The target is a Tat pathway signal sequence domain protein from Stappiaceae.

Target sequence: MRFSQIAAAYATALLMAGTAPAQSQQETPHISLELNKLEASGTACRLSFVMENRSSQDIDAASYEIVVFGKNDVINQMSVFDFGVLPQDKTIVRQFELSNLTCEGTGKLLINGPAGCSTEFVSGHCTTPLSLQSQTSVSLIQ

Starting minibinder sequence: MKLKVQQRGKRVYLQGYIEEGFQKNASIAPKSEEEALKIFKKIKEDFKEGKFDPDEYFKNQHNV

In silico complex, binder last:
């Protein structure tokens, strides 16, 4: 009767020691881009983005082509948003104020592709995938 | 203010760097690429000469 009770106690202790794995956001390297807020600014709309560079490198000049759709899915305008320097593993905020667009008139935003990229120069944002999120009623898609 | 202006086909894009982390964006879409090129060159020359008025380009056009 001397070995079965002790063995059960040790097994329980081992299970409890293994219950706190480190949570990892480790997916493939990416840039997180979140449309966080739209604010009326007079008759214009100010867009706030929250970004995090979850790639393996600093990014010196992240720019993207943006297509802005109105409420009826008709293209309102196209633009280039320059997010600038994205240091590795930092959360940053970038704001853009779009002319000829009210917040109420904004339907969705399409990331049409990276800007400032060529076959002879490929910046980190040119090949790093985006993870898109929106905290607003305006969708952010690619 | 730093200004970046680009022409792509029939469109002219303006990026006004207002302060750290804040950018104003505008686009102009005239009826032809020739017209777009003229607008692009005028904006570049006006900015170089200190004649660029941001309020002319970055206004919301609600009251045209």
């Amino acid at each position: 009767m001397r070995f079965s009770q002790i063995a059960a106690a040790y097994a329980t202790a081992l299970l409890m020691a293994g219950t706190a794995p480190a949570q990892s956001q480790q997916e493939t390297p990416h840039i997180s881009l979140e449309l966080n807020k739209l604010e009326a600014s007079g008759t214009a709309c100010r867009l706030s983005f929250v970004m995090e560079n979850r790639s393996s490198q600093d990014i010196d000049a992240a720019s993207y082509e943006i297509v802005v759709f109105g409420k009826n899915d008709v293209i309102n305008q196209m633009s280039v948003f320059d997010f600038g320097v994205l240091p590795q593993d930092k959360t940053i905020v970038r704001q853009f104020e779009l002319s000829n667009l009210t917040c109420e008139g904004t339907g969705k935003l399409l990331i049409n592709g990276p800007a400032g990229c060529s076959t002879e120069f490929v910046s980190g944002h040119c090949t790093t995938p985006l993870s898109l999120q929106s905290q607003t009623s305006v969708s952010l898609i690619q | 203010m730093k200004l970046k202006v680009q022409q792509r086909g029939k469109r002219v894009y303006l990026q006004g760097y207002i302060e750290e982390g804040f950018q104003k964006n505008a686009s102009i879409a005239p009826k032809s690429e020739e017209e777009a090129l003229k607008i692009f060159k005028k904006i570049k020359e006006d900015f170089k000469e200190g004649k660029f008025d941001p309020d002319e380009y970055f206004k919301n056009q609600h009251n045209v």

All structures and binding outcomes below are predicted by computer, and none has been measured.

## Mutant 1: positions 21, 24 and 57

With tyrosine in place of Gly21, leucine in place of Lys24 and phenylalanine in place of Tyr57, the binder is predicted to bind far more weakly. In the starting design, loop residue Gly21 makes a backbone hydrogen bond with target Gln95, and Lys24 lies against target Glu97. The mutant has no reliable placement, so losing glycine's flexibility or lysine's positive charge is only a possible cause.

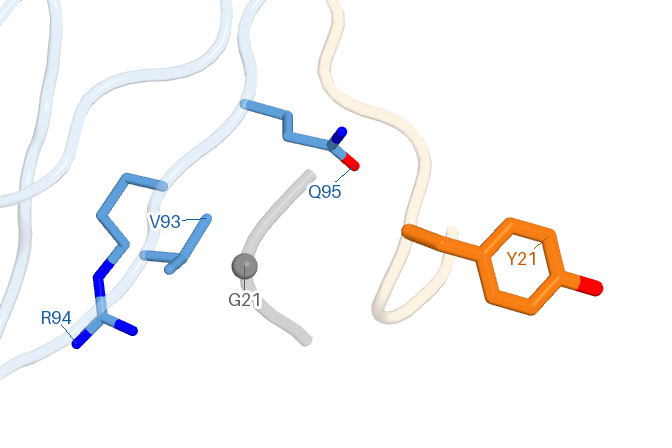
Tyrosine (orange) in place of Gly21 (gray), overlaid on the earlier pose beside target Val93, Arg94 and Gln95 (blue). In every panel, a dashed line is a polar contact in that particular model; a bond that most other predictions lack is treated as absent in the text.

## Mutant 2: positions 6 and 21

Phenylalanine in place of Gln6 and aspartate in place of Gly21 give a better predicted binder, which becomes the best design so far. Gln6, on the first strand, only grazes target Val80, whereas the phenyl ring rests on it, a natural hydrophobic pairing. Asp21 keeps the backbone bond to target Gln95. A few contacts elsewhere disappear, and either substitution could account for the gain.

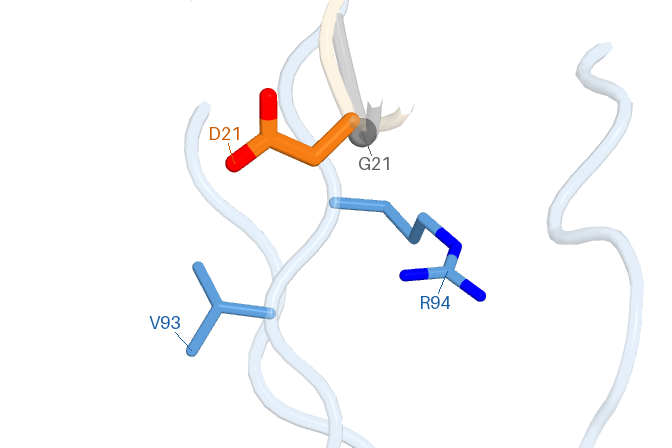
Aspartate in place of Gly21, with target Val93 and Arg94.

## Mutant 3: positions 23 and 58

Aspartate in place of Gln23, with leucine in place of Phe58, is computed to be highly unfavorable. From the third strand, Gln23 hydrogen bonds to the backbone of target Asp82, lies against Asp82 and Phe96, and pairs its own backbone with Gln95 and Glu97. The mutant cannot be placed with confidence. Aspartate may be too short, and target Asp82 may repel it.

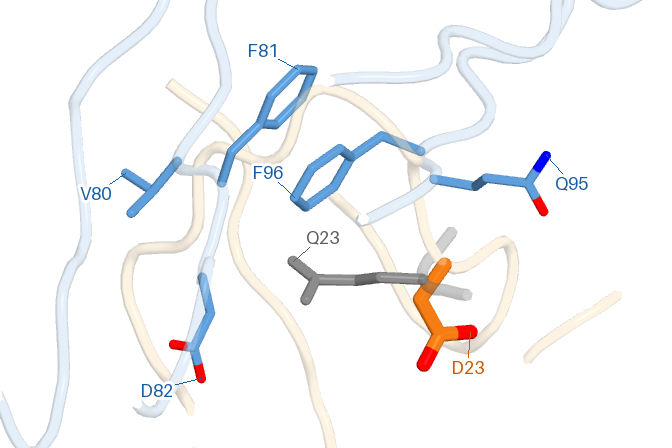
Aspartate in place of Gln23, overlaid on the earlier pose near target Asp82, Gln95 and Phe96.

## Mutant 4: positions 6, 25 and 61

Glutamine in place of Phe6, tyrosine in place of Asn25 and asparagine in place of Gln61 make binding much less likely, by the model. No convincing complex forms. The ring covering target Val80 is gone, and tyrosine may be too large for the spot where Asn25 touches target Phe81 and bonds to the Val80 backbone.

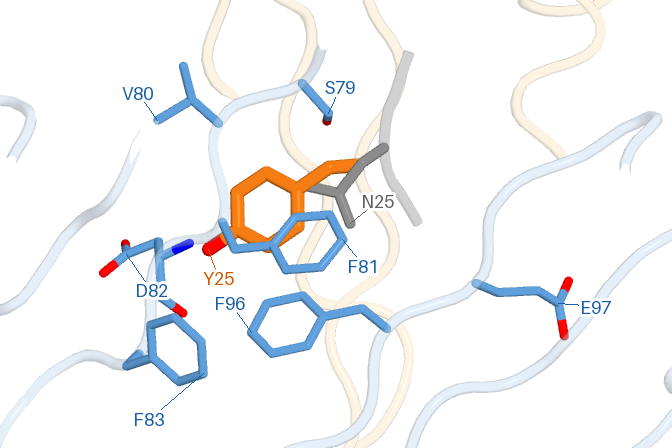
Tyrosine in place of Asn25, overlaid on the earlier pose near target Val80, Phe81 and Phe96.

## Mutant 5: positions 23 and 63

Asparagine in place of Gln23 and aspartate in place of Asn63 yield a far poorer predicted binder, with no dependable pose. Asn63 has no steady target contact, so suspicion falls on position 23. Asparagine keeps the amide but is one methylene shorter, which suggests that reaching the backbone of target Asp82 matters.

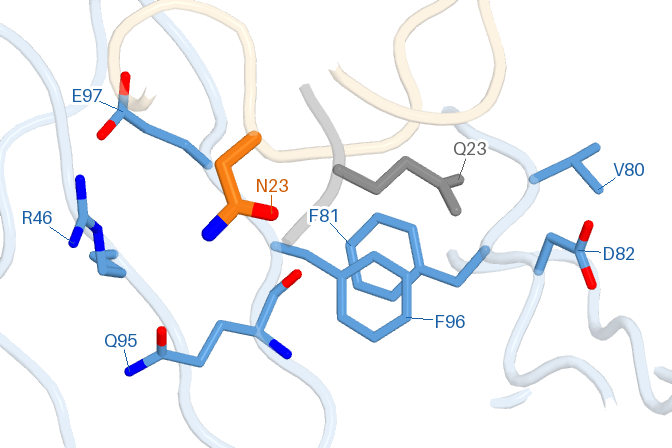
Asparagine in place of Gln23, overlaid on the earlier pose near target Asp82 and Phe96.

## Mutant 6: positions 59 and 64

Glutamine in place of Lys59 and glutamate in place of Val64 are predicted to be harmless, with no real gain. Position 59 only skims the target loop around Ser99, and position 64 has no steady partner before or after. A few contacts appear elsewhere, but the pair is not carried forward.

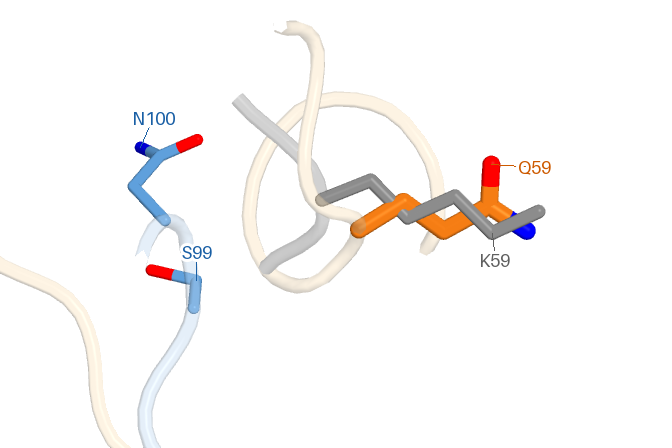
Glutamine in place of Lys59, with target Ser99 and Asn100.

## Mutant 7: positions 17 and 63

With histidine in place of Tyr17 and glutamate in place of Asn63, predicted binding is about the same. Histidine still lies against target Asp82 but lacks tyrosine's hydrogen bond to it, so that bond seems dispensable while a ring remains. Position 63 still makes no steady contact. Neither substitution is kept.

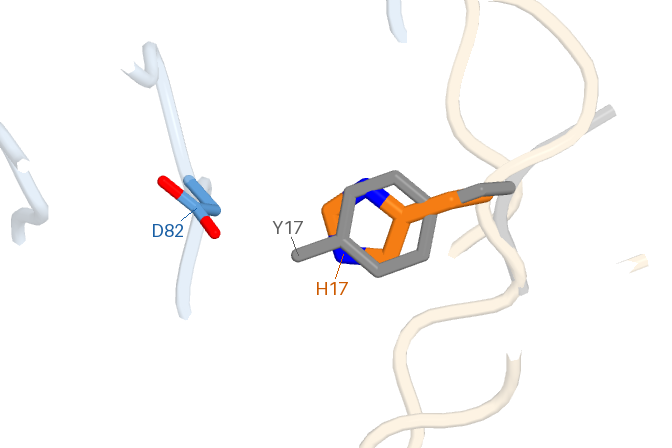
Histidine in place of Tyr17, with target Asp82.

## Mutant 8: positions 15 and 62

The mutant with asparagine in place of Gln15 and lysine in place of His62 is predicted to bind more tightly and becomes the best design so far. The shorter amide keeps the hydrogen bond to the backbone of target Val80, and the binder's nearby Tyr13 regains contact with target Met78. Position 62 has no steady partner in either form. The second strand may fit more snugly, although the contacts do not settle this.

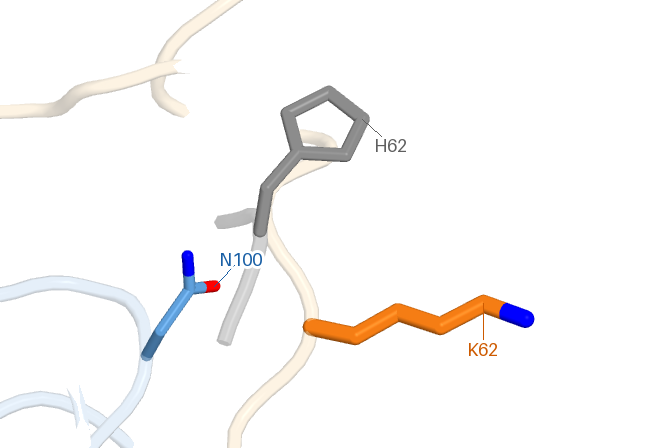
Lysine in place of His62 near target Asn100, with the old binder overlaid on the new pose.

## Mutant 9: positions 23, 61 and 63

Tyrosine in place of Gln23, leucine in place of Gln61 and lysine in place of Asn63 are predicted to be harmful. Tyr23 still touches target Phe96, but it bonds to the backbone of Val80 instead of Asp82, and the pairing with Gln95 and Glu97 is lost. The binder shifts, and its Phe22 leaves target Arg46 and Gln95. Leu61 also gives up glutamine's contacts with target Ser99 and Asn100.

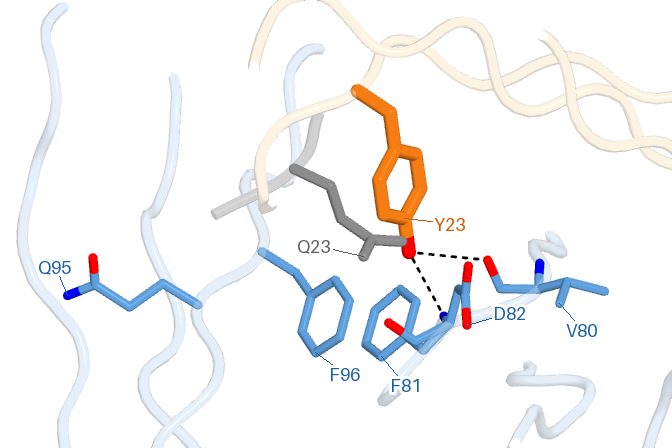
Tyrosine in place of Gln23, with target Val80, Asp82 and Phe96.

## Mutant 10: positions 13, 58 and 63

Lysine in place of Tyr13, threonine in place of Phe58 and glutamine in place of Asn63 produce a much poorer predicted binder whose placement is uncertain. Tyr13 hydrogen bonds to target Glu65 and covers Met78, Ser79 and Val80, while the other two residues hardly meet the target. Lysine suits Glu65 in charge but probably cannot replace the ring's broad surface.

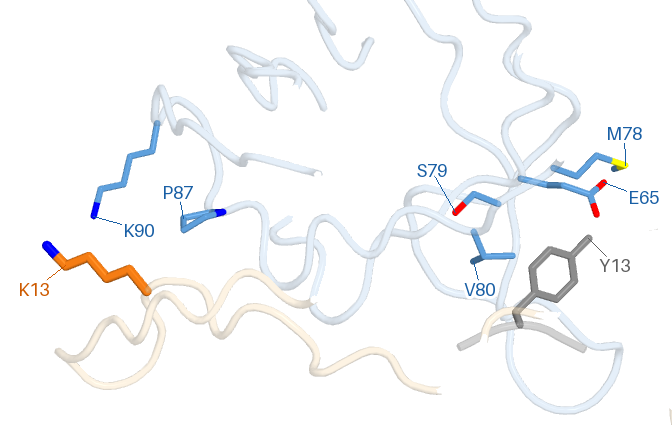
Lysine in place of Tyr13, overlaid on the earlier pose near target Glu65, Met78, Ser79 and Val80.

## Mutant 11: positions 23 and 25

Putting lysine in place of Gln23 and phenylalanine in place of Asn25 is computed to be very unfavorable, and no trustworthy pose emerges. Both original amides hydrogen bond to the target backbone, at Asp82 and Val80 respectively. A positive charge near Asp82 and a ring near Phe81 look complementary, but may not fit where the two backbones run so close.

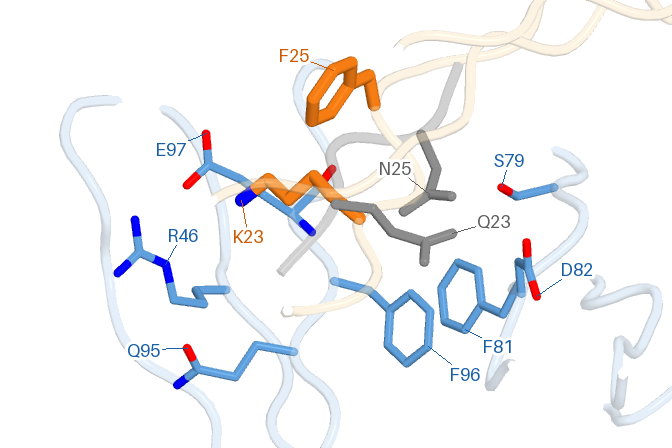
Lysine in place of Gln23 and phenylalanine in place of Asn25, overlaid on the earlier pose near target Phe81, Asp82 and Phe96.

## Mutant 12: positions 8, 11 and 23

Alanine in place of Arg8, lysine in place of Arg11 and glutamate in place of Gln23 leave the design far less likely to bind, by the model. Its pose is unresolved. Alanine cannot keep Arg8's salt bridge to target Glu65, and lysine may cover target Met78 less well than Arg11. Glutamate has glutamine's length but would bring a negative charge to target Asp82.

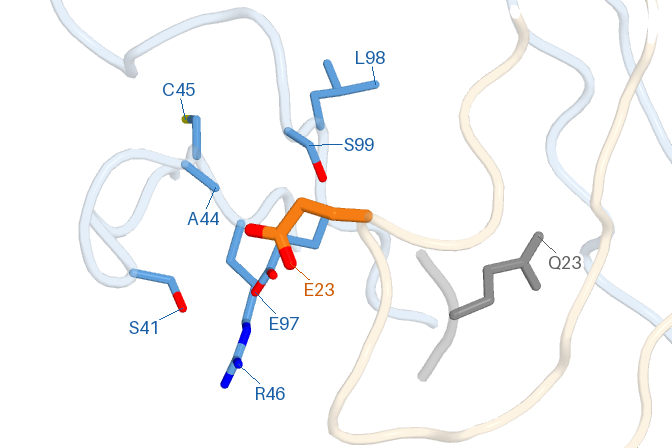
Glutamate in place of Gln23, overlaid on the earlier pose with target Arg46, Glu97 and Leu98.

## Mutant 13: positions 19, 25 and 55

Aspartate in place of Glu19, proline in place of Asn25 and glutamate in place of Asp55 are predicted to be helpful, and this is now the best design so far. Proline gives up hydrogen bonds to target Val80 and Glu97 but sits against both Phe81 and Phe96, an aromatic patch that plausibly suits its compact nonpolar ring.

The binder's Asp21 gains a salt bridge to target Arg94, while Arg8 loses its bridge to target Glu65 and Tyr13 leaves target Met78. Positions 19 and 55 make no steady contact, so proline is the likeliest contributor, though it is not tested alone.

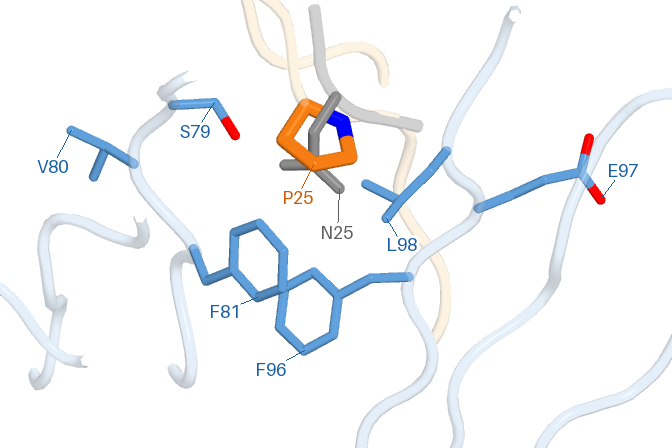
Proline in place of Asn25, with target Val80, Phe81, Phe96 and Glu97.

## Mutant 14: positions 15, 17 and 58

With isoleucine in place of Asn15, leucine in place of Tyr17 and asparagine in place of Phe58, the design is predicted to bind much more weakly. Ile15 touches target Val80, but its side chain cannot hydrogen bond to the backbone, and Leu17 loses target Asp82 altogether. Contacts gained elsewhere apparently do not compensate. Position 58 stays peripheral, although removing its ring could disturb the binder's own fold.

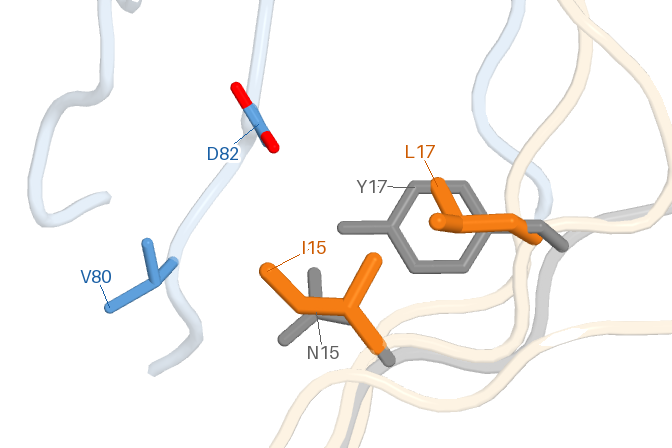
Isoleucine in place of Asn15 and leucine in place of Tyr17, with target Val80 and Asp82.

## Mutant 15: positions 11, 15 and 22

Valine in place of Arg11, aspartate in place of Asn15 and isoleucine in place of Phe22 are computed to be strongly unfavorable. Without a credible pose, the reasons are tentative. Valine has less reach toward target Met78, aspartate lacks an amide to donate a hydrogen bond to target Val80, and isoleucine lacks the flat face that Phe22 lays across target Arg46, Gln95 and Glu97.

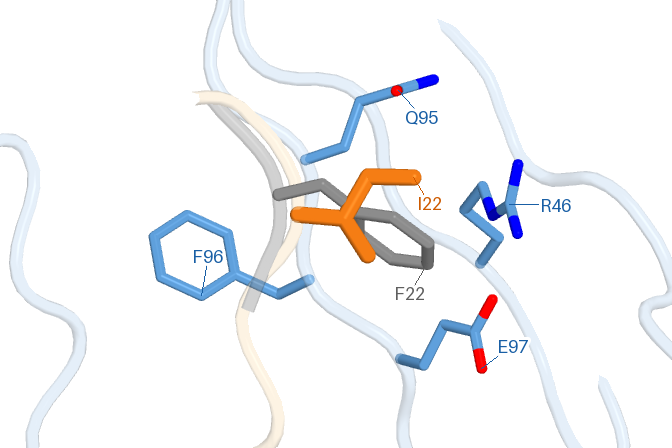
Isoleucine in place of Phe22, with target Arg46, Gln95 and Glu97.

## Mutant 16: positions 13, 20 and 21

Asparagine in place of Tyr13, aspartate in place of Glu20 and alanine in place of Asp21 make a far poorer predicted binder with no clear docking position. Glu20 only brushes target Arg94. The likelier costs are Asp21's salt bridge to that arginine and Tyr13's contacts with target Glu65, Ser79 and Val80.

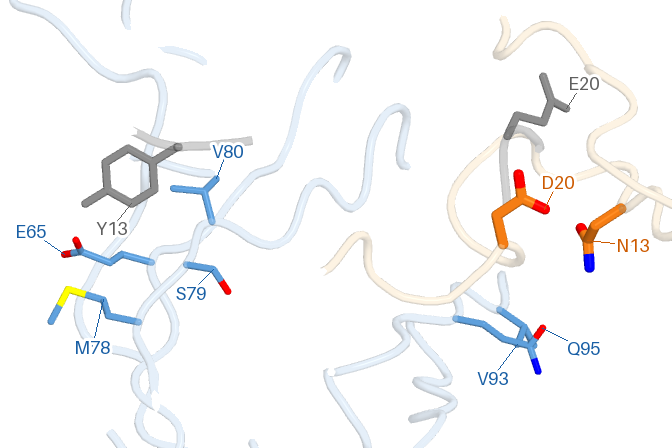
Asparagine in place of Tyr13 and aspartate in place of Glu20, overlaid on the earlier pose with target Glu65, Val80 and Gln95.

## Mutant 17: positions 6, 20 and 24

Leucine in place of Phe6, with tyrosine in place of both Glu20 and Lys24, is predicted to be very harmful, and the complex is poorly defined. In the best design so far, Lys24 forms a salt bridge with target Glu97, which tyrosine cannot reproduce. Leucine is hydrophobic but may cover target Val80 less fully than phenylalanine.

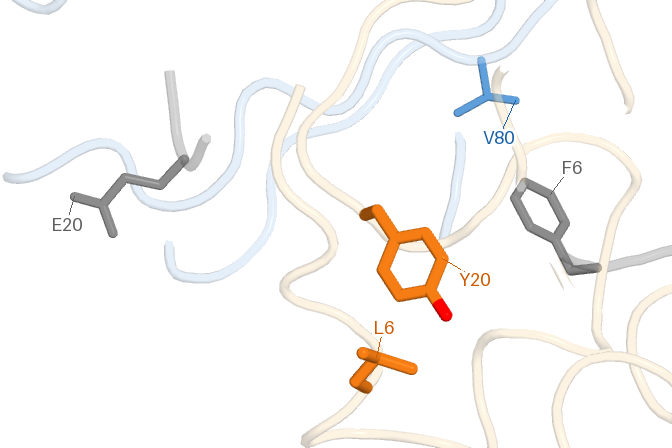
Leucine in place of Phe6 and tyrosine in place of Glu20, overlaid on the earlier pose with target Val80.

## Mutant 18: positions 22 and 61

Tryptophan in place of Phe22 and phenylalanine in place of Gln61 make binding far less likely, by the model. Trp22 meets the same target residues as before, Arg46, Gln95 and Glu97, while Phe61 loses the contact with target Ser99 and the hydrogen bond to Asn100. Other contacts are gained, so these changes do not readily explain so large a drop.

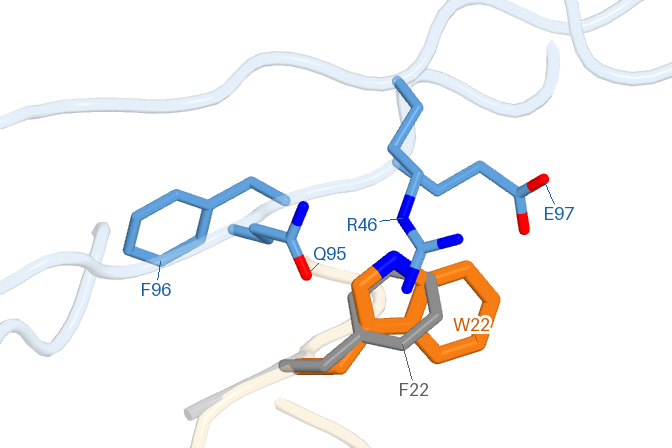
Tryptophan in place of Phe22, with target Arg46, Gln95 and Glu97.

## Mutant 19: positions 8, 21 and 63

Lysine in place of Arg8, asparagine in place of Asp21 and threonine in place of Asn63 are computed to be roughly neutral and are not kept. Asn21 retains the backbone bond to target Gln95 and trades the salt bridge with Arg94 for a hydrogen bond, suggesting that a neutral polar partner suffices. Positions 8 and 63 remain marginal.

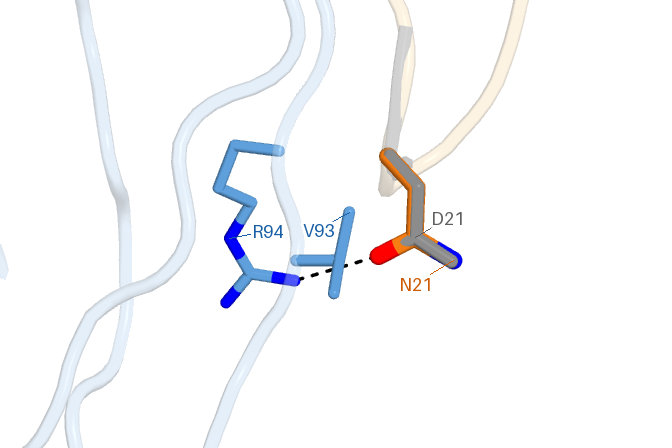
Asparagine in place of Asp21, with target Val93 and Arg94.

## The final design and what the target wants

Mutant 13 is the overall best and a far better predicted binder than the start. It carries Phe6 and Asp21 from mutant 2, Asn15 and Lys62 from mutant 8, and its own Asp19, Pro25 and Glu55.

Final sequence: MKLKVFQRGKRVYLNGYIDEDFQKPASIAPKSEEEALKIFKKIKEDFKEGKFDPEEYFKNQKNV

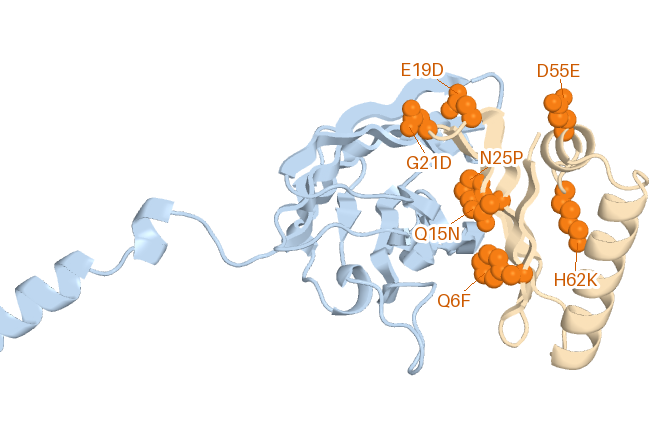
The final complex, with the target pale blue, the binder pale orange and side chains that differ from the start as orange spheres.

The predictions favor a binder strand that pairs with the backbone of target Gln95 and Glu97. Glutamine at binder position 23 appears central, since every mutant replacing it fares worse, though always alongside other substitutions. Around it, the favored residues are aspartate or asparagine at 21 for target Arg94, phenylalanine at 22 against target Arg46, lysine at 24 for target Glu97, and compact proline at 25 against target Phe81 and Phe96.

On the neighboring strands, the predictions favor aromatic rings at 6 and 13 over target Val80, an amide at 15 for that residue's backbone, and a ring at 17 beside target Asp82. Glutamine at 61 may help by holding target Ser99 and Asn100, whereas binder positions 59, 63 and 64 tolerate some change. The modelled results argue against shortening, charging or enlarging residue 23, placing a bulky aromatic at 25, or removing the rings and hydrogen bonding groups that face target Val80 and Asp82.